# Side-chain changes in a minibinder against an IPExxxVDY family protein

The surface that the binder covered on its target, an IPExxxVDY family protein from Cytophagia, comprised an exposed strand edge, acidic loops and a largely hydrophobic patch formed by both ends of the chain. The 78-residue minibinder laid its first helix across this surface and paired a short strand with the edge. All structures and binding outcomes here were computational predictions, not experimental measurements.

Target sequence: MIKNDFNDVYDINYDLFGIVSNIKEYKLAWILNKIFSIDLIKFDDLIITKYNQKTFQVSNYFYETDEFIIRVLKNRLLNRENDNNEKFLINKLSKFDYLFQVYNYSNDFNKRDIINKLNTESSIQFANFVDINLIKEKDLLLL

Starting binder: MSRRSRRRSRRSRRARRRALRRLRIQLARAVHMYDNGKFVIIRYSSDSSSSSGSSEESAREEILEEIQYLQRQIAALE

In silico complex, binder last:
Amino acid sequence: MIKNDFNDVYDINYDLFGIVSNIKEYKLAWILNKIFSIDLIKFDDLIITKYNQKTFQVSNYFYETDEFIIRVLKNRLLNRENDNNEKFLINKLSKFDYLFQVYNYSNDFNKRDIINKLNTESSIQFANFVDINLIKEKDLLLL
Amino acid sequence: MSRRSRRRSRRSRRARRRALRRLRIQLARAVHMYDNGKFVIIRYSSDSSSSSGSSEESAREEILEEIQYLQRQIAALE
Repeated sequence: MIKNDFNDVYDINYDLFGIVSNIKEYKLAWILNKIFSIDLIKFDDLIITKYNQKTFQVSNYFYETDEFIIRVLKNRLLNRENDNNEKFLINKLSKFDYLFQVYNYSNDFNKRDIINKLNTESSIQFANFVDINLIKEKDLLLL
Repeated sequence: MSRRSRRRSRRSRRARRRALRRLRIQLARAVHMYDNGKFVIIRYSSDSSSSSGSSEESAREEILEEIQYLQRQIAALE
């Protein structure tokens, strides 16, 4: 007999893409809106307190349809955005300036096409998949 | 049933589905934090509430209460 108390919630996953770019987040959101035909809008910043001591303020660009929940977060922090000189929201992902998160509820999602479109943009130096099972902070990004 | 009434029904059904998805994501985060003992507090910058989660026992209790609240909200929607 299988116990299913929280099995449904352990199946909730997202796809994550790391982006290397020196442009500001509002410019990145504009580019992503253009190439993916979406409408990322800036919401209230997230105030994140990790493990009861480190506090970060992170910009929060968000877009939702019946088929997708999409979010852009800045991973490289400015000094004024944290109290303890942490440089990254997720330290293991330190090569990425931004994180592009997608909850996919459609049948026609193509991760490779996303990577190809991102890497074609002149303002994006590099983009790649992130295996969220390899980072301990994956639960922090369940937003 | 009128065209306007059918349109409102479809919008309400889509809104409920989106709400359920967001609640399930929030529940997943809370359950993962409870199971792993790694507590992360997330607030919006527009909130005026103060953070006081310095005790791990208190944070664990708050997360359990959040889990129970989210389960009730999900059950109310389906």

Each step changed the incumbent, the best design so far, and was compared with it.

## Arg18Tyr, Arg21His, Ser54Gly and Ser55Asp

Together, these changes ranked far lower. In the first helix, Arg18 had formed a salt bridge with target Asp66, and Arg21 had hydrogen-bonded to that residue's backbone; neither loop serine had a stable partner. Losing positive charge beside an acidic loop plausibly mattered, but the variant could not be placed reliably on the target.

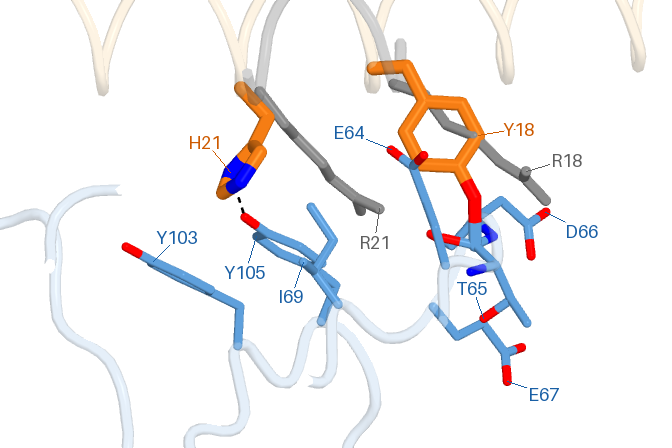
Arg18Tyr and Arg21His near target Glu64, Asp66 and Tyr105, with old side chains gray, new ones orange and target residues blue. Dashes in these pictures mark polar contacts in a single prediction; the text counts only contacts that most of the models share.

## Arg14Met and Arg18Ala

This pair of helix changes underperformed in silico. Both arginines had formed salt bridges with target Asp66, which neither neutral replacement could do. Binder Arg17 took up that role, apparently without fully compensating.

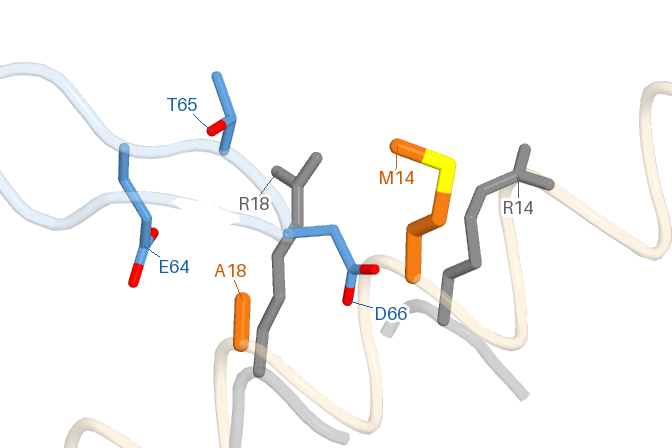
Arg14Met and Arg18Ala beside target Glu64, Thr65 and Asp66.

## His32Arg

Arginine at helix position 32 ranked higher and became part of the incumbent. Histidine had rested against target Tyr10 and Asp139. Arginine kept these contacts, reached Leu142, formed a salt bridge with Asp139 and hydrogen-bonded to the backbone of Val9, Tyr10 and Ile12. Its length and charged tip probably helped by linking both ends of the target chain.

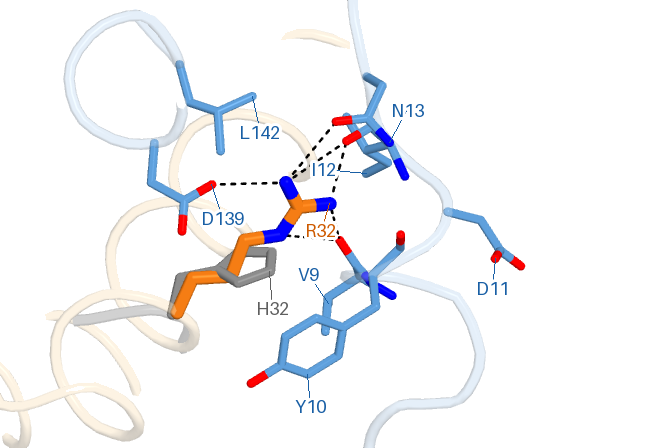
His32Arg among target Val9, Tyr10, Ile12, Asp139 and Leu142.

## Arg24His, Arg32His, Asp35Asn and Val40Ile

The combination ranked lower. Restoring histidine at position 32 left only packing against target Asp139, and binder Asn35 lacked the aspartate's hydrogen bond to target Tyr10. Position 24 still grazed target Ile12, and position 40 still met Leu140. Given the preceding step, the reversion was the likeliest cause.

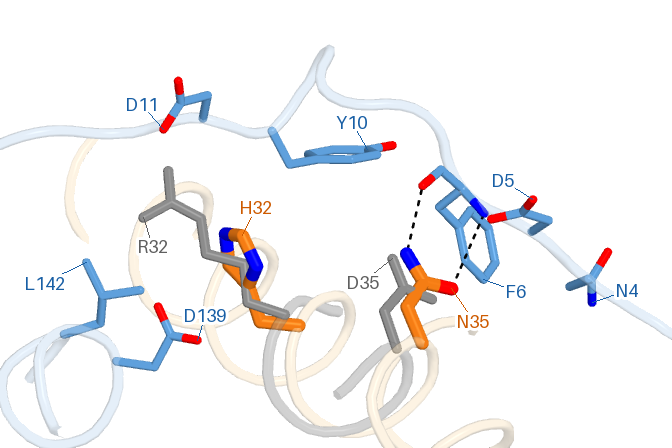
Arg32His and Asp35Asn near target Phe6, Tyr10 and Asp139.

## Ser55Thr

Ser55Thr left the ranking essentially unchanged and was not kept. The loop serine had no lasting contact, and the slightly larger threonine only brushed target Tyr51.

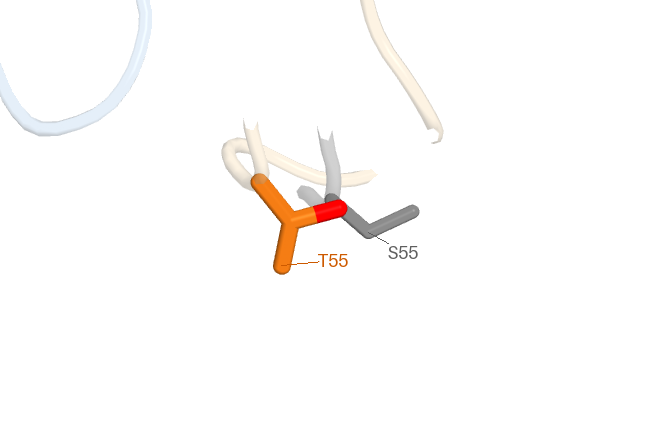
Ser55Thr, with no target residue close enough to draw.

## Phe39Met and Arg43Gln

With these changes the design ranked about level, so the incumbent stood. Loop position 39 and strand position 43 retained their backbone hydrogen bonds to target Tyr51 and Ile47, respectively. Such main-chain pairing can tolerate different side chains.

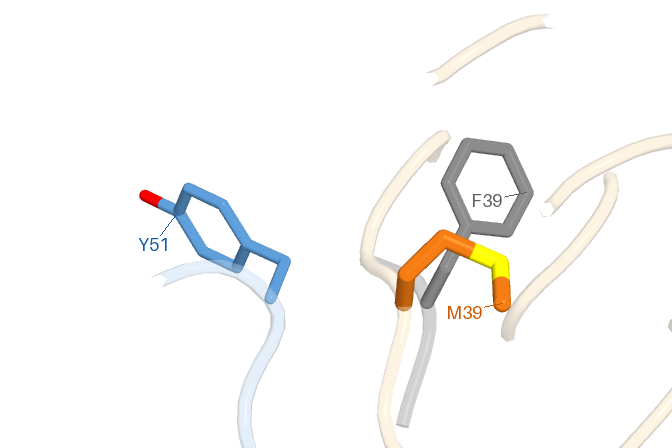
Phe39Met beside target Tyr51.

## Arg21Tyr and Ser46Ile

This variant underperformed in silico. In the incumbent, Arg21 formed a salt bridge with target Glu64 and hydrogen-bonded to the backbone of Thr65 and Asp66. Tyrosine offered only packing, against target Ile69, Tyr103 and Tyr105. Meanwhile, isoleucine in the loop could not reproduce Ser46's hydrogen bond to target Asp44. Either polar loss could have been responsible.

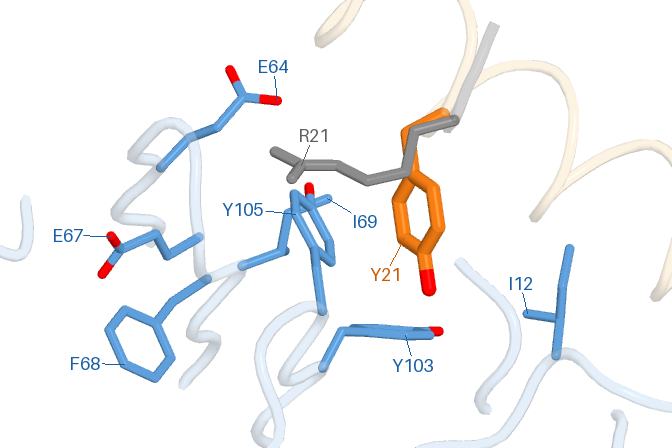
Arg21Tyr among target Glu64, Ile69, Tyr103 and Tyr105.

## Ser54Glu

Ser54Glu made no appreciable difference to the ranking and was set aside. Neither side chain engaged the target consistently, suggesting that this loop position could accept a charge.

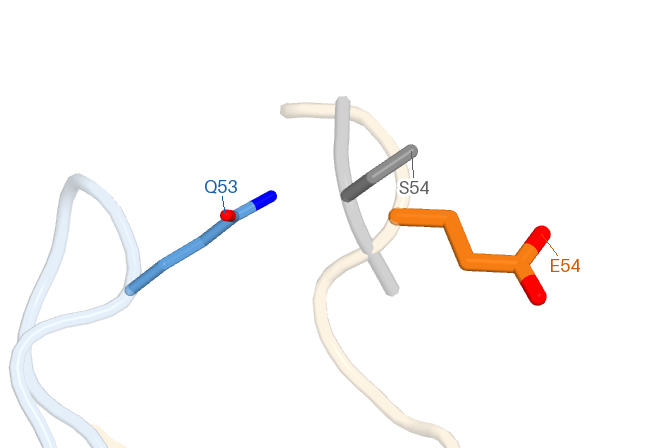
Ser54Glu near target Gln53.

## Tyr44Phe and Ser45Glu

The pair outperformed the incumbent in silico and was carried forward. At the end of the binder strand, phenylalanine packed against target Asp44 and Leu46 as tyrosine had. Glu45 preserved backbone pairing with target Asp45, but lost serine's additional hydrogen bond and brought like charges together. These contacts did not explain the gain.

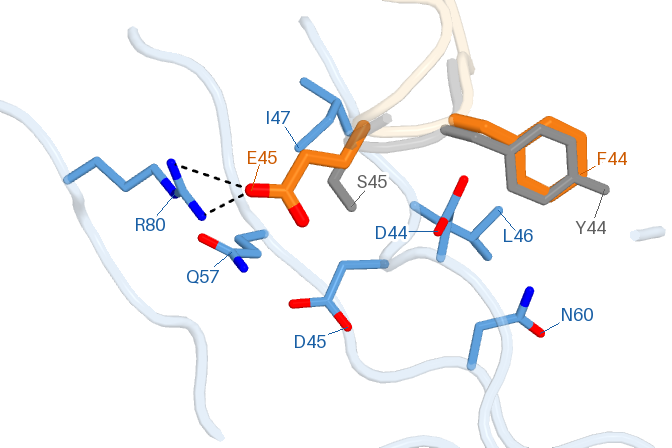
Tyr44Phe and Ser45Glu beside target Asp44, Asp45, Leu46 and Ile47.

## Arg21Gln and Arg43Glu

A lower rank followed these changes. Gln21 still reached the backbone of target Asp66 and the Tyr105 ring, but lost the salt bridge to Glu64. Glu43 no longer paired with target Ile47. Both changes made the binder more negative, which probably suited this acidic surface poorly.

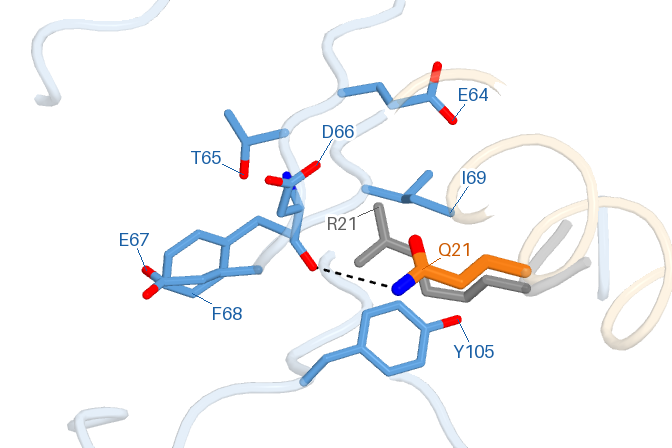
Arg21Gln near target Glu64, Asp66 and Tyr105.

## Arg29Phe and Asp35Met

These hydrophobic helix replacements underperformed in silico. Phe29 packed against target Asp139, Leu140 and Leu142 but gave up arginine's hydrogen bond to the Leu142 backbone. Met35 lost the hydrogen bond to target Tyr10 and made only glancing contact. Added nonpolar surface apparently did not offset these losses.

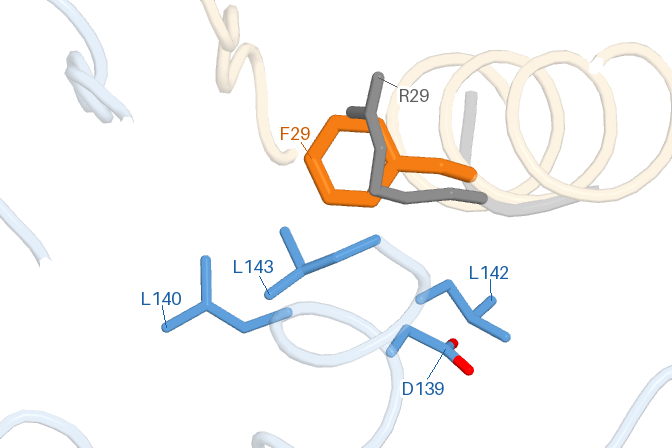
Arg29Phe against target Asp139, Leu140 and Leu142.

## Arg22Tyr, Tyr34Arg, Phe44Ala and Glu56Arg

The resulting design ranked lower. Tyr22 lost the salt bridge to target Glu64, Ala44 lost the ring's packing against Asp44 and Leu46, and Arg56, in the second helix, no longer touched Tyr51. Arg34 merely skimmed target Phe6. Neighbouring binder Glu45 also lost its backbone pairing, so the decline could have had several sources.

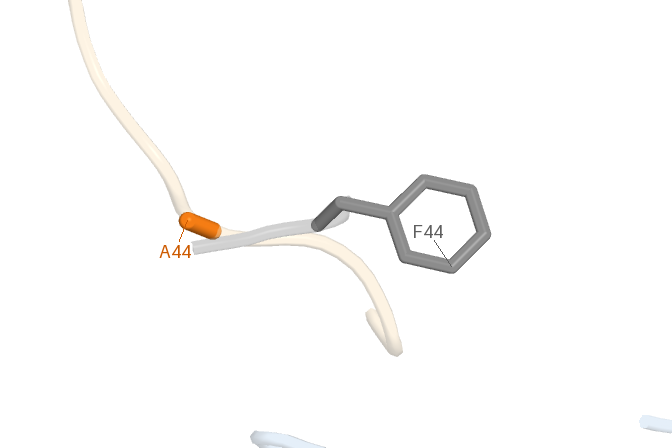
Phe44Ala, with the old binder laid onto the new pose and no target residue close enough to draw.

## Ala28Val, Arg29Tyr, Phe44Leu and Ser54Met

This set ranked far lower. Ala28 had fitted against target Val9 and Ile12, whereas the bulkier valine met only Ile12. Tyr29 lost the hydrogen bond to the target Leu142 backbone, Leu44 failed to reproduce the ring's packing, and position 54 stayed peripheral. Binder Arg32 also lost its bond to target Val9, hinting at a disturbed helix fit, although no change was isolated.

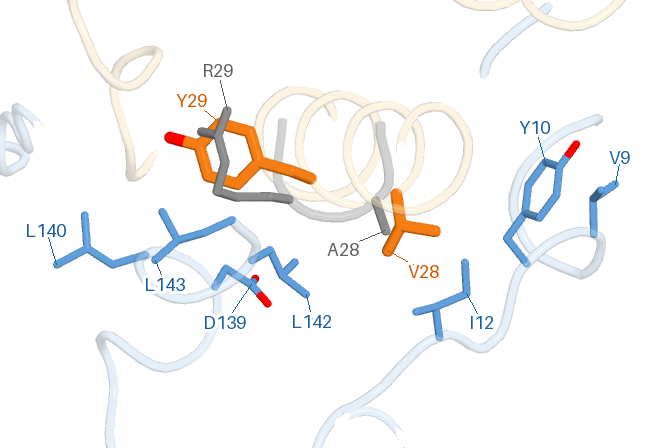
Ala28Val and Arg29Tyr near target Val9, Ile12, Asp139 and Leu142.

## Val40Thr

Threonine at loop position 40 ranked on a par with valine and was not adopted. Similar in shape, it retained the packing against target Lys50 and Leu140, while hydrogen bonds elsewhere were both gained and lost.

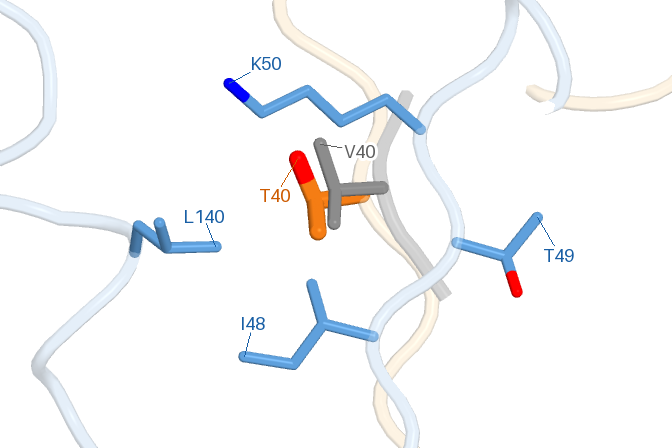
Val40Thr beside target Lys50 and Leu140.

## Asp35Asn

On its own, Asp35Asn held level in the ranking, leaving the incumbent in place. The amide kept the hydrogen bond to target Tyr10 and also reached Met1 and the Ile2 backbone. Negative charge therefore appeared dispensable here.

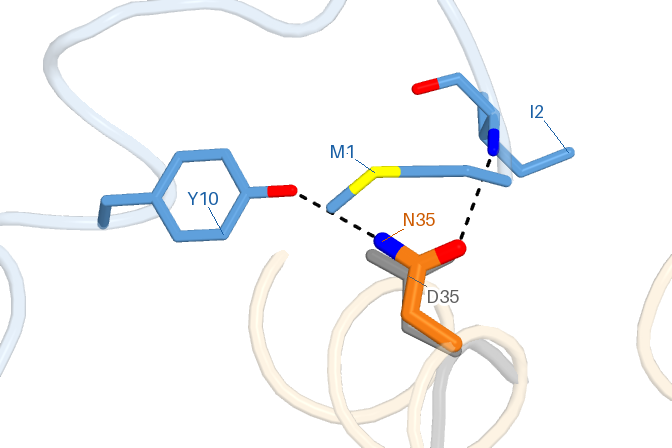
Asp35Asn with target Met1, Ile2 and Tyr10.

## Arg43Ile and Ser55Met

The ranking hardly moved with this pair, which was not retained. Ile43 lost the backbone bond to target Ile47, while Met55, replacing a marginal serine, packed against target Gln53. Either that bond was expendable or gains elsewhere masked its loss.

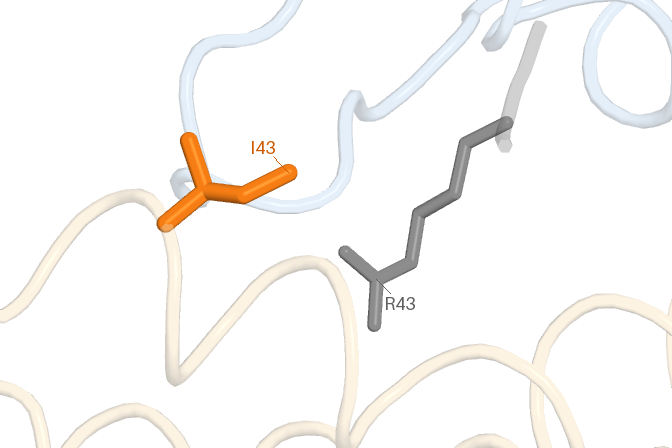
Arg43Ile, with the old binder laid onto the new pose and no target residue close enough to draw.

## Asp35Asn, Ile42Val, Gly53Pro and Ser55Thr

These changes outperformed the incumbent in silico and were kept. Pro53 packed against target Tyr51 and formed a backbone hydrogen bond with Asn52, both of which glycine had only grazed; proline may have stiffened the loop. In the strand, the shorter Val42 kept target Ile48 but lost Leu140 and Leu143. Asn35 still bonded to target Tyr10, and Thr55 stayed marginal. Since those two changes had each been neutral alone, Pro53 or Val42 was the likelier contributor.

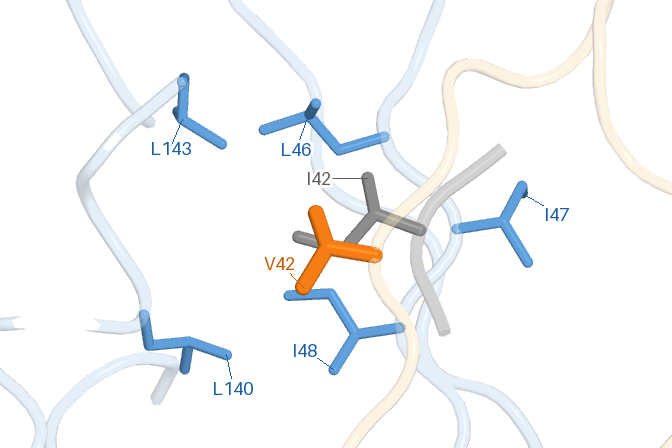
Ile42Val near target Ile48, Leu140 and Leu143.

## The resulting design

The last variant was the best overall, ranking far higher than the start with a confidently predicted interface. It carried His32Arg, Asp35Asn, Ile42Val, Tyr44Phe, Ser45Glu, Gly53Pro and Ser55Thr.

Final binder: MSRRSRRRSRRSRRARRRALRRLRIQLARAVRMYNNGKFVIVRFESDSSSSSPSTEESAREEILEEIQYLQRQIAALE

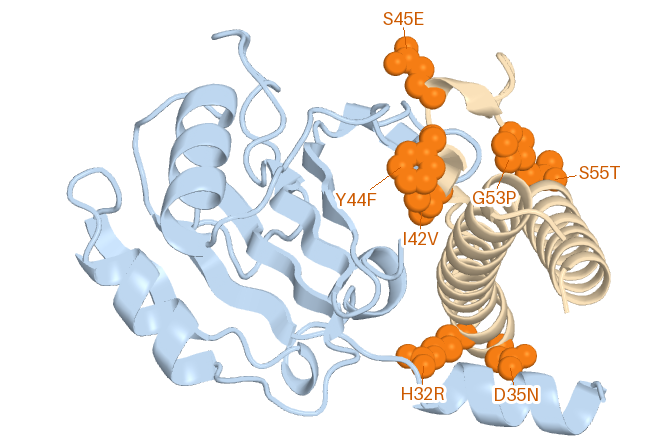
The final complex, with the target pale blue, the binder pale orange and side chains that differ from the start as orange spheres.

## What the target asked of a binder

The predictions most clearly favored arginine at binder position 32, joining target Asp139 to the backbone around Tyr10. On evidence from combined changes, they also favored arginines at 18, 21 and 22 facing target Glu64 and Asp66, arginine at 29 against Leu142, a small residue at 28, and aspartate or asparagine at 35 for Tyr10.

Along the target's strand edge, the preferred design paired its backbone through positions 41, 43 and 45, with an aromatic ring at 44, serine at 46 and proline at 53. Binder positions 39, 40, 54 and 55 appeared tolerant. The predictions argued against trading the helix's charged or hydrogen-bonding contacts for neutral bulk, enlarging Ala28 or removing the ring at position 44.